A nanobody against an M67 family peptidase from Thermoprotei

The surface that this binder covers is mostly greasy, with charge at its edges. The target is an M67 family peptidase from Thermoprotei, and the sequence used here may be only one domain of it. The binder is a nanobody, a single antibody domain of 116 residues that reaches its target mainly through three loops, CDR1, CDR2 and CDR3. Residues in both chains are numbered sequentially along the sequences shown. Nothing here was measured: the structures are predicted, and binding was judged by a model from the interface it computed.

Target sequence: MGIRKCRKPLKVKKEILNAILCEAKRNSIEICGLLFGTISKESFNVLSYALIRNVENSPISFKMDPREMFSEIIKHRNKSMDIVGLFHSHMTSVAPSTKDLYYMRLWNVPWLIVDRRGNFSAYIIENDELCLVETIVVE
Starting nanobody: EVQLQASGGGLVQAGGSLRLSCAASRSLLGFPSMGWYRQAPGKQRELVASIFLSGRTKYPDSVKGRFAISRDNAENTVYLQMNSLKPEDTAVYYCNTIDLSGDDFWGQGTQVTVSS

Modelled complex:
Amino acid sequence: MGIRKCRKPLKVKKEILNAILCEAKRNSIEICGLLFGTISKESFNVLSYALIRNVENSPISFKMDPREMFSEIIKHRNKSMDIVGLFHSHMTSVAPSTKDLYYMRLWNVPWLIVDRRGNFSAYIIENDELCLVETIVVE
Amino acid sequence: EVQLQASGGGLVQAGGSLRLSCAASRSLLGFPSMGWYRQAPGKQRELVASIFLSGRTKYPDSVKGRFAISRDNAENTVYLQMNSLKPEDTAVYYCNTIDLSGDDFWGQGTQVTVSS
């Protein structure tokens, strides 16, 4: 009830969203990764994604492997794609945890949180406030 | 580990400009965020500008419109352009980065003094 809506949505192809939801459903630990594409005045446009190994190997927490992150960032930069979001899964809820809020401050792009039942929601921290980001699924 | 070298401070009259530089010993693509902080005597350190790996920037209201952060990935350097300087901007300025592991790194401070 108290979460504000941000103006700029996260725009993601259905196939990418479905792939992420499938990975979350098939795993007993939190999955995580990076969303790549372009940022326009209208939206954060997701054109590609990369799963990143969760080094904590935990159903209630995650930490992305820094070496895999760096490798994917360089690879996508060479294709003129930048980070436009991150994602991870939760077992039961698509709301960010306290630990998630801390981590989200480092990136200033949307975070897509998914669960194992096909639910998803995106968030961003702007001006130290948590904002809900509309996810627009496109074909 | 990364070393951060801050430079460009000095004495300037109110209304003047300065450009601070922060040279990193490693690729800036390894840092989700980089920023400038300042600390005046007797005050807490405060954020002045952030630049994120996405290219997005963030400023507090006290400097918005007067300060601009930018980066040069080829030179591994982050800049803070400070315009319309006020005596209230007098402080030691520090550059900071957070790496992909989540660890903080701080440069040595550079003194900015704005005379009235």

On the target, the covered surface is built from helical residues Pro66, Met69, Phe70, Ile73, Ile74, Arg77, Tyr103, Leu106 and Trp107, flanked by strand residues Ile39, Phe44, Ile83, Ile124 and Glu126 and by loop residues Lys63, Asn108 and Val109. In the starting model, the binder's Leu100 in CDR3 sits among Pro66, Met69, Phe70, Ile73 and Trp107, while its neighbor Ile98 touches Leu106. From CDR1, Ser27 meets Phe70, Leu29 lies against Ile74 and Arg77, and Pro32 rests on Trp107. From CDR2, Phe52 covers Leu106, Trp107 and Asn108, and Leu53 reaches Ile73.

The polar contacts come mainly from CDR2. The binder's Arg56 forms a salt bridge with the target's Glu126, hydrogen-bonds to Asn108 and to its backbone, and lies along Ile39 and Phe44. Lys58 forms a salt bridge with Asp128. Two pairs of like charges also sit close together: Arg56 near the target's Lys8, and the framework residue Arg71 near Arg77.

The first round made the swap Ser54→Tyr in CDR2, and it is predicted to weaken binding severely. The parent sequence therefore stayed as it was. Ser54 had only light contact with the target's Ile39, Ile83, Trp107, Asn108 and Val109. The model could not place the tyrosine variant with confidence, so there are no new contacts to compare. A plausible reading is that a small side chain suits this spot and a bulky aromatic one does not.

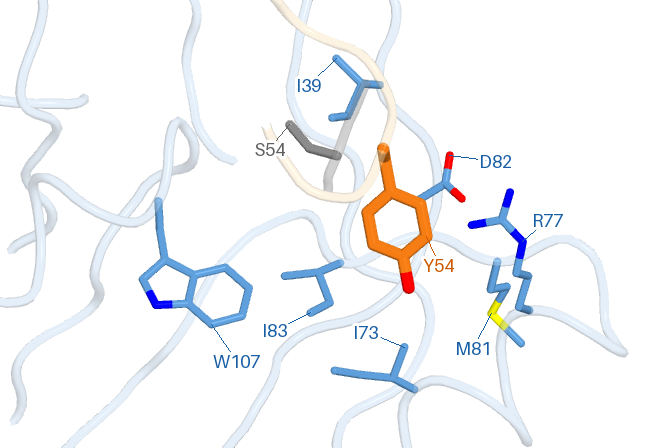
Close-up of Ser54→Tyr, with the old side chain in gray, the new one in orange and the target's Ile39, Ile73, Arg77, Met81, Asp82, Ile83 and Trp107 in blue. Here and below, any dashes link polar atoms that lie close in one sampled model; only those that persist from model to model count as bonds in the text.

The second round turned to CDR1 with Pro32→Ala. Predicted binding was essentially unchanged, and the swap was not carried forward. Pro32 had rested on the target's Trp107, and the smaller alanine kept that contact. Elsewhere, the binder's Leu53 picked up a contact with Ile83. Both side chains are small and nonpolar, which probably explains why the tryptophan accepts either.

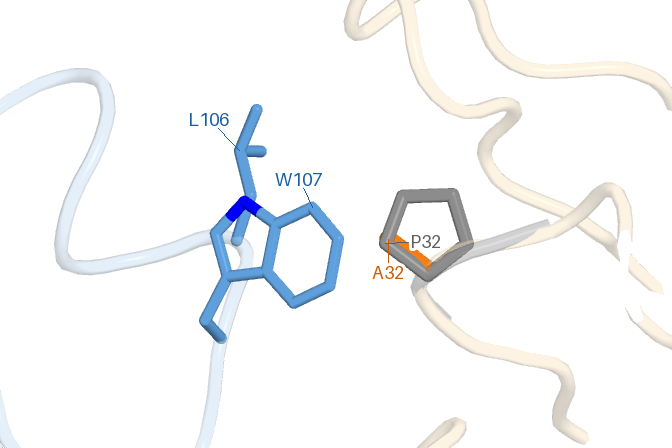
Close-up of Pro32→Ala beside the target's Leu106 and Trp107.

Next came another swap at the CDR2 serine, Ser54→Val. It scores far below the parent sequence, which was kept. The light contacts of Ser54 with Ile39, Ile83, Trp107, Asn108 and Val109 were again replaced by a model without a trustworthy placement. Valine is much smaller than tyrosine but still bulkier than serine, and it lacks the hydroxyl, so either added size or lost polarity could be to blame.

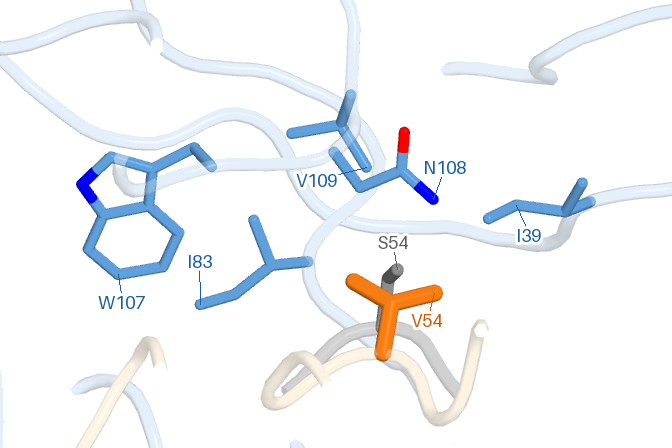
Close-up of Ser54→Val with the target's Ile39, Ile83, Trp107, Asn108 and Val109.

The fourth round made the swap Gly30→Ser in CDR1. Computed binding went up, and the serine variant became the new parent sequence. Gly30, which has no side chain beyond a hydrogen, had only grazed the target's Phe70. Ser30 settles against that ring more fully. The likely benefit is a little extra contact from a side chain small enough to fit.

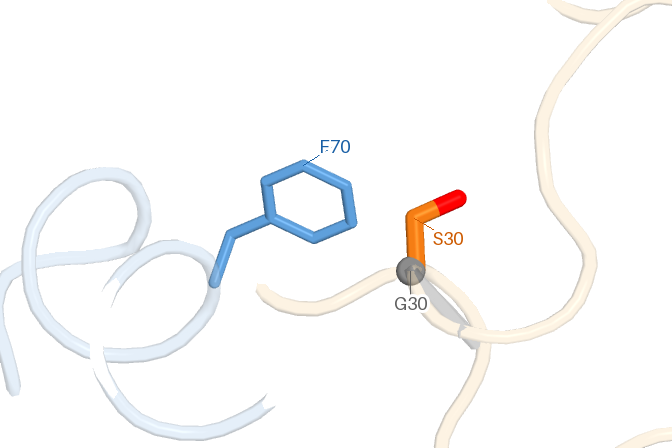
Close-up of Gly30→Ser at the target's Phe70.

The round after that combined two swaps, Ser30→Gln in CDR1 and Phe52→Ile in CDR2. Together they are predicted to weaken binding badly, and the parent sequence held. Before the change, Ser30 lay on the target's Phe70, and Phe52 covered Leu106, Trp107 and Asn108. Afterward, neither new side chain could be placed reliably. Losing the aromatic ring beside Trp107 may have hurt, as may the longer polar chain at Phe70, but this pair alone cannot divide the blame.

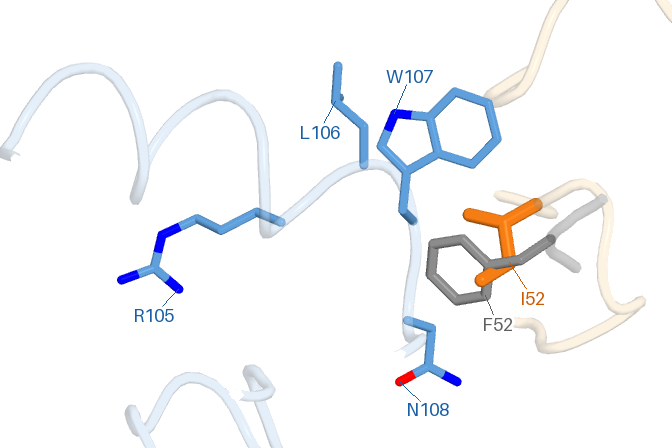
Close-up of Phe52→Ile with the target's Arg105, Leu106, Trp107 and Asn108.

Met34→Val followed, also in CDR1 but at a residue with no steady contact to the target. Even so, predicted binding was greatly reduced, and the swap was dropped. No dependable model of the variant emerged, and the contacts offer no explanation. One possibility is that Met34 helps support the loops from within the nanobody, and that the shorter, branched valine does this less well.

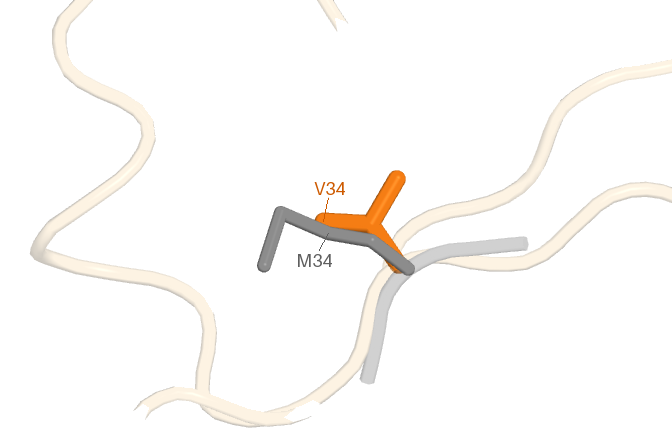
Close-up of Met34→Val, where no target residue is close enough to be drawn.

Phe52 was then tested by itself with Phe52→Tyr. The variant scores below the parent sequence, a plain loss though not among the severe ones, so phenylalanine stayed. Tyrosine kept the same three neighbors on the target: Leu106, Trp107 and Asn108. The aromatic ring was retained, and what changed was an added hydroxyl. The cost may lie in bringing that polar group into a mostly greasy contact.

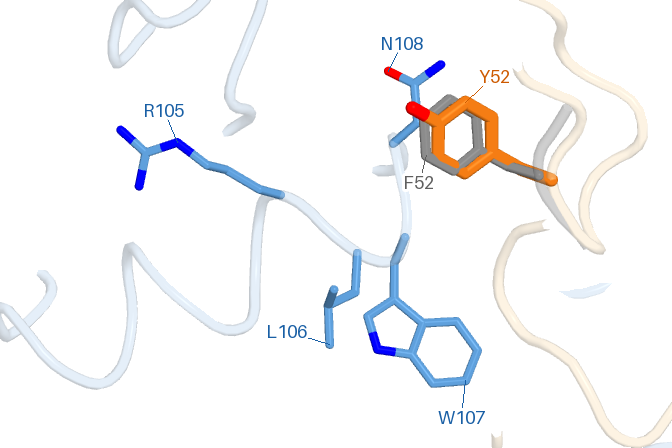
Close-up of Phe52→Tyr with the target's Arg105, Leu106, Trp107 and Asn108.

Another double swap came next: Lys58→Val in CDR2 and Leu100→Phe in CDR3. Computed binding went down sharply, and neither change was kept. In the parent sequence, Lys58 formed its salt bridge with the target's Asp128, while Leu100 filled the greasy pocket formed by Pro66, Met69, Phe70, Ile73 and Trp107. The double variant had no reliable pose. Valine carries no charge and so cannot form the salt bridge, which is one likely cost, but the larger ring at position 100 may have contributed as well.

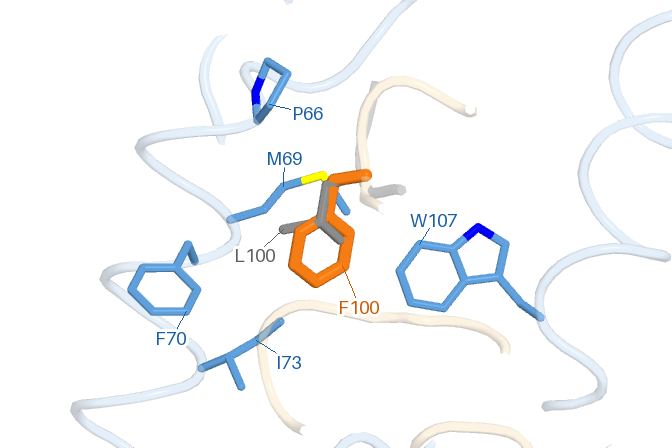
Close-up of Leu100→Phe among the target's Pro66, Met69, Phe70, Ile73 and Trp107.

Lys58→Arg then examined the charged position alone. Although it exchanges one positive side chain for another, it scores far below the parent sequence, which again stood. Arginine still formed the salt bridge with the target's Asp128, so the listed contacts do not account for the drop. The result suggests that positive charge is not the only requirement at this position.

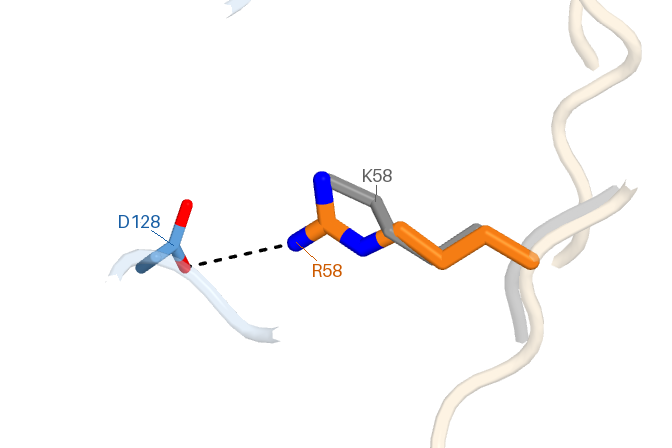
Close-up of Lys58→Arg at the target's Asp128.

The tenth round returned to position 32 in CDR1 with Pro32→Ile. This swap is predicted to strengthen binding, and isoleucine entered the parent sequence alongside Ser30. Where Pro32 had touched only the target's Trp107, Ile32 reaches both Trp107 and Leu106. The binder's Arg56 was also listed near the target's Lys8, a pairing of like charges that would not be expected to help. The gain most likely reflects the wider nonpolar contact, something the smaller alanine had not supplied.

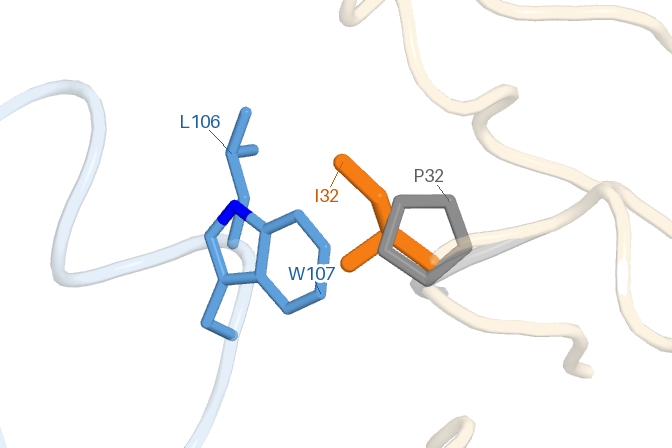
Close-up of Pro32→Ile with the target's Leu106 and Trp107.

Position 30 came up again with Ser30→Asp. Predicted binding was much reduced, and serine remained. Ser30 had been resting on the target's Phe70, whereas the aspartate variant could not be positioned with confidence. A negative charge facing a greasy aromatic ring is a poor match, which may be the reason.

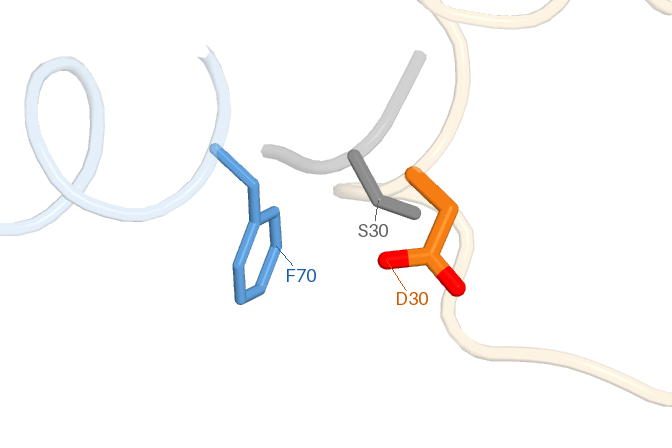
Close-up of Ser30→Asp at the target's Phe70.

Ser33→Arg, in CDR1, put a long, charged side chain in place of a short one. It left predicted binding about where it was, and the parent sequence was not altered. Ser33 had only brushed the target's Leu106, and the arginine made similarly light contact with Leu106 and Arg105. The new side chain gained no firm partner, and its positive charge near Arg105 offers no obvious attraction.

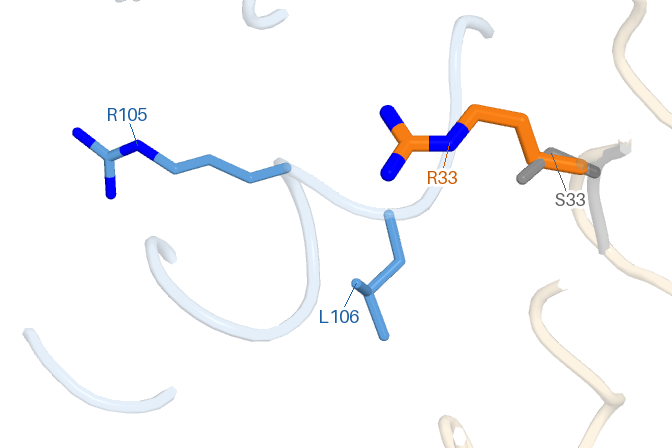
Close-up of Ser33→Arg with the target's Arg105 and Leu106.

In CDR3, Ser101→Ala removed a hydroxyl. The variant scores level with the parent sequence, so serine was retained. Both side chains make the same faint contact with the target's Lys63 and Pro66. The hydroxyl therefore does not appear to do important work here.

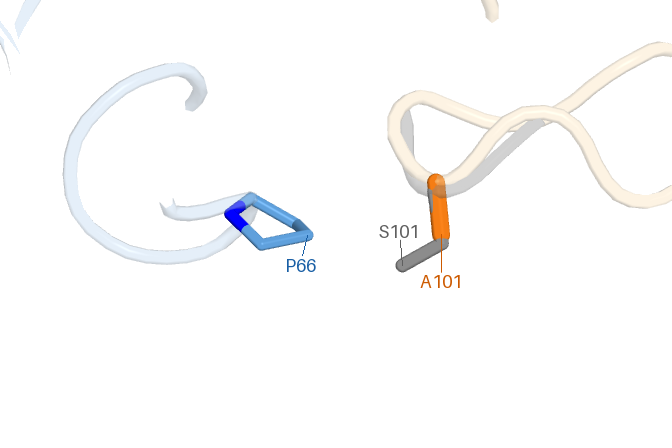
Close-up of Ser101→Ala beside the target's Pro66.

Two further CDR3 swaps were made together, Gly102→Ala and Asp104→Glu. Predicted binding improved, and both were carried into the parent sequence. Gly102 had only skimmed the target's Leu106, while Ala102 lies against Tyr103. Residue 104 had no steady contact with the target either before or after, and its negative charge was preserved. The binder's Leu53 also gained a contact with Trp107. The added methyl group on Tyr103 is a reasonable source of the gain, but the two swaps were never separated.

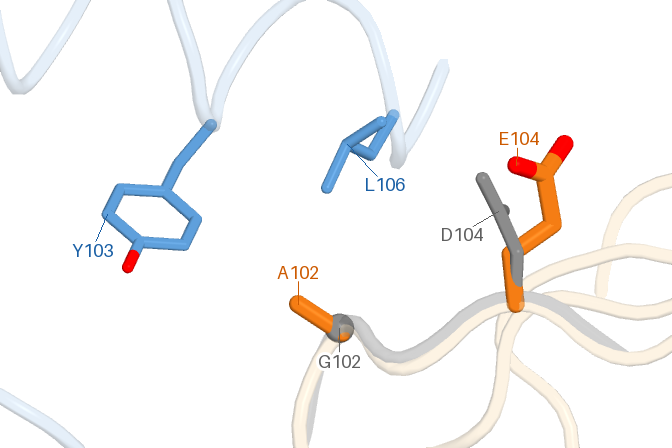
Close-up of Gly102→Ala and Asp104→Glu with the target's Tyr103 and Leu106.

The fifteenth round paired Leu29→Phe in CDR1 with Ser54→Tyr in CDR2. Computed binding went down plainly, and the parent sequence was left alone. Phe29 kept the target's Ile74 and Arg77 and added Ile73. Tyr54, this time with a usable model, hydrogen-bonded to the backbone of Trp107 and Asn108 and lay against Asn108 and Val109. Meanwhile, the binder's Arg56 lost its contacts with Ile39 and Phe44. That loss may outweigh the new contacts, although the pair does not show which swap caused it.

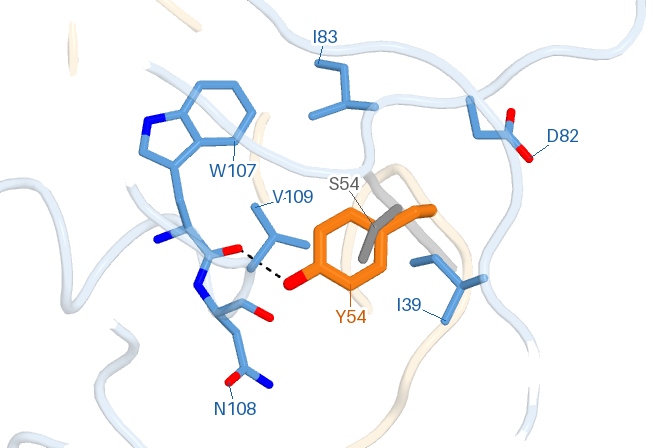
Close-up of Ser54→Tyr with the target's Ile39, Asp82, Ile83, Trp107, Asn108 and Val109.

The best design is thus the parent sequence that entered that round, carrying Gly30→Ser, Pro32→Ile, Gly102→Ala and Asp104→Glu. It scores far above the starting nanobody, and its interface is modelled with confidence. Leu53 now touches Ile73, Ile83 and Trp107, and Arg56 keeps its salt bridge with Glu126. The Lys58 salt bridge, however, is not among the contacts listed for this model.

Best design: EVQLQASGGGLVQAGGSLRLSCAASRSLLSFISMGWYRQAPGKQRELVASIFLSGRTKYPDSVKGRFAISRDNAENTVYLQMNSLKPEDTAVYYCNTIDLSADEFWGQGTQVTVSS

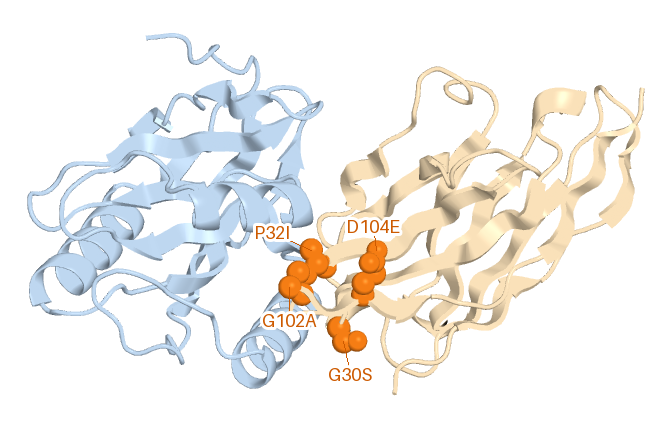
The whole complex, with the target in pale blue, the binder in pale orange and the side chains that differ from the start shown as orange spheres.

What this target wants from a binder, as far as the predictions go, is a greasy surface that fits closely around Phe70, Leu106 and Trp107, with charge kept to the edge. Position 32 favors a nonpolar side chain broad enough to reach both Leu106 and Trp107: isoleucine did better than proline, and alanine merely matched proline. Position 52 favors phenylalanine. Tyrosine cost some predicted binding, and isoleucine failed only in company with another swap. Leucine at 100 fills the pocket around Phe70, but its one replacement was also tested in a pair, so the case for it rests mainly on its contacts.

Small side chains are favored where the fit appears tight. Serine suits position 30, where aspartate did badly and glutamine was part of a failed pair. Serine is also the safer choice at 54, since valine failed alone and tyrosine failed both alone and in a pair. Alanine at 102 looks useful, though its credit is shared with glutamate at 104.

Among the charged positions, Arg56 is worth keeping for its contacts with Glu126 and Asn108, although it was never varied. Lysine is favored at 58 for reasons the contacts do not fully explain. Met34 deserves caution too, because a residue can matter without touching the target. Positions 33 and 101 appear tolerant of the single swaps tried there. The main things to avoid are bulk at 54, negative charge against Phe70, and the assumption that more contacts always mean stronger predicted binding.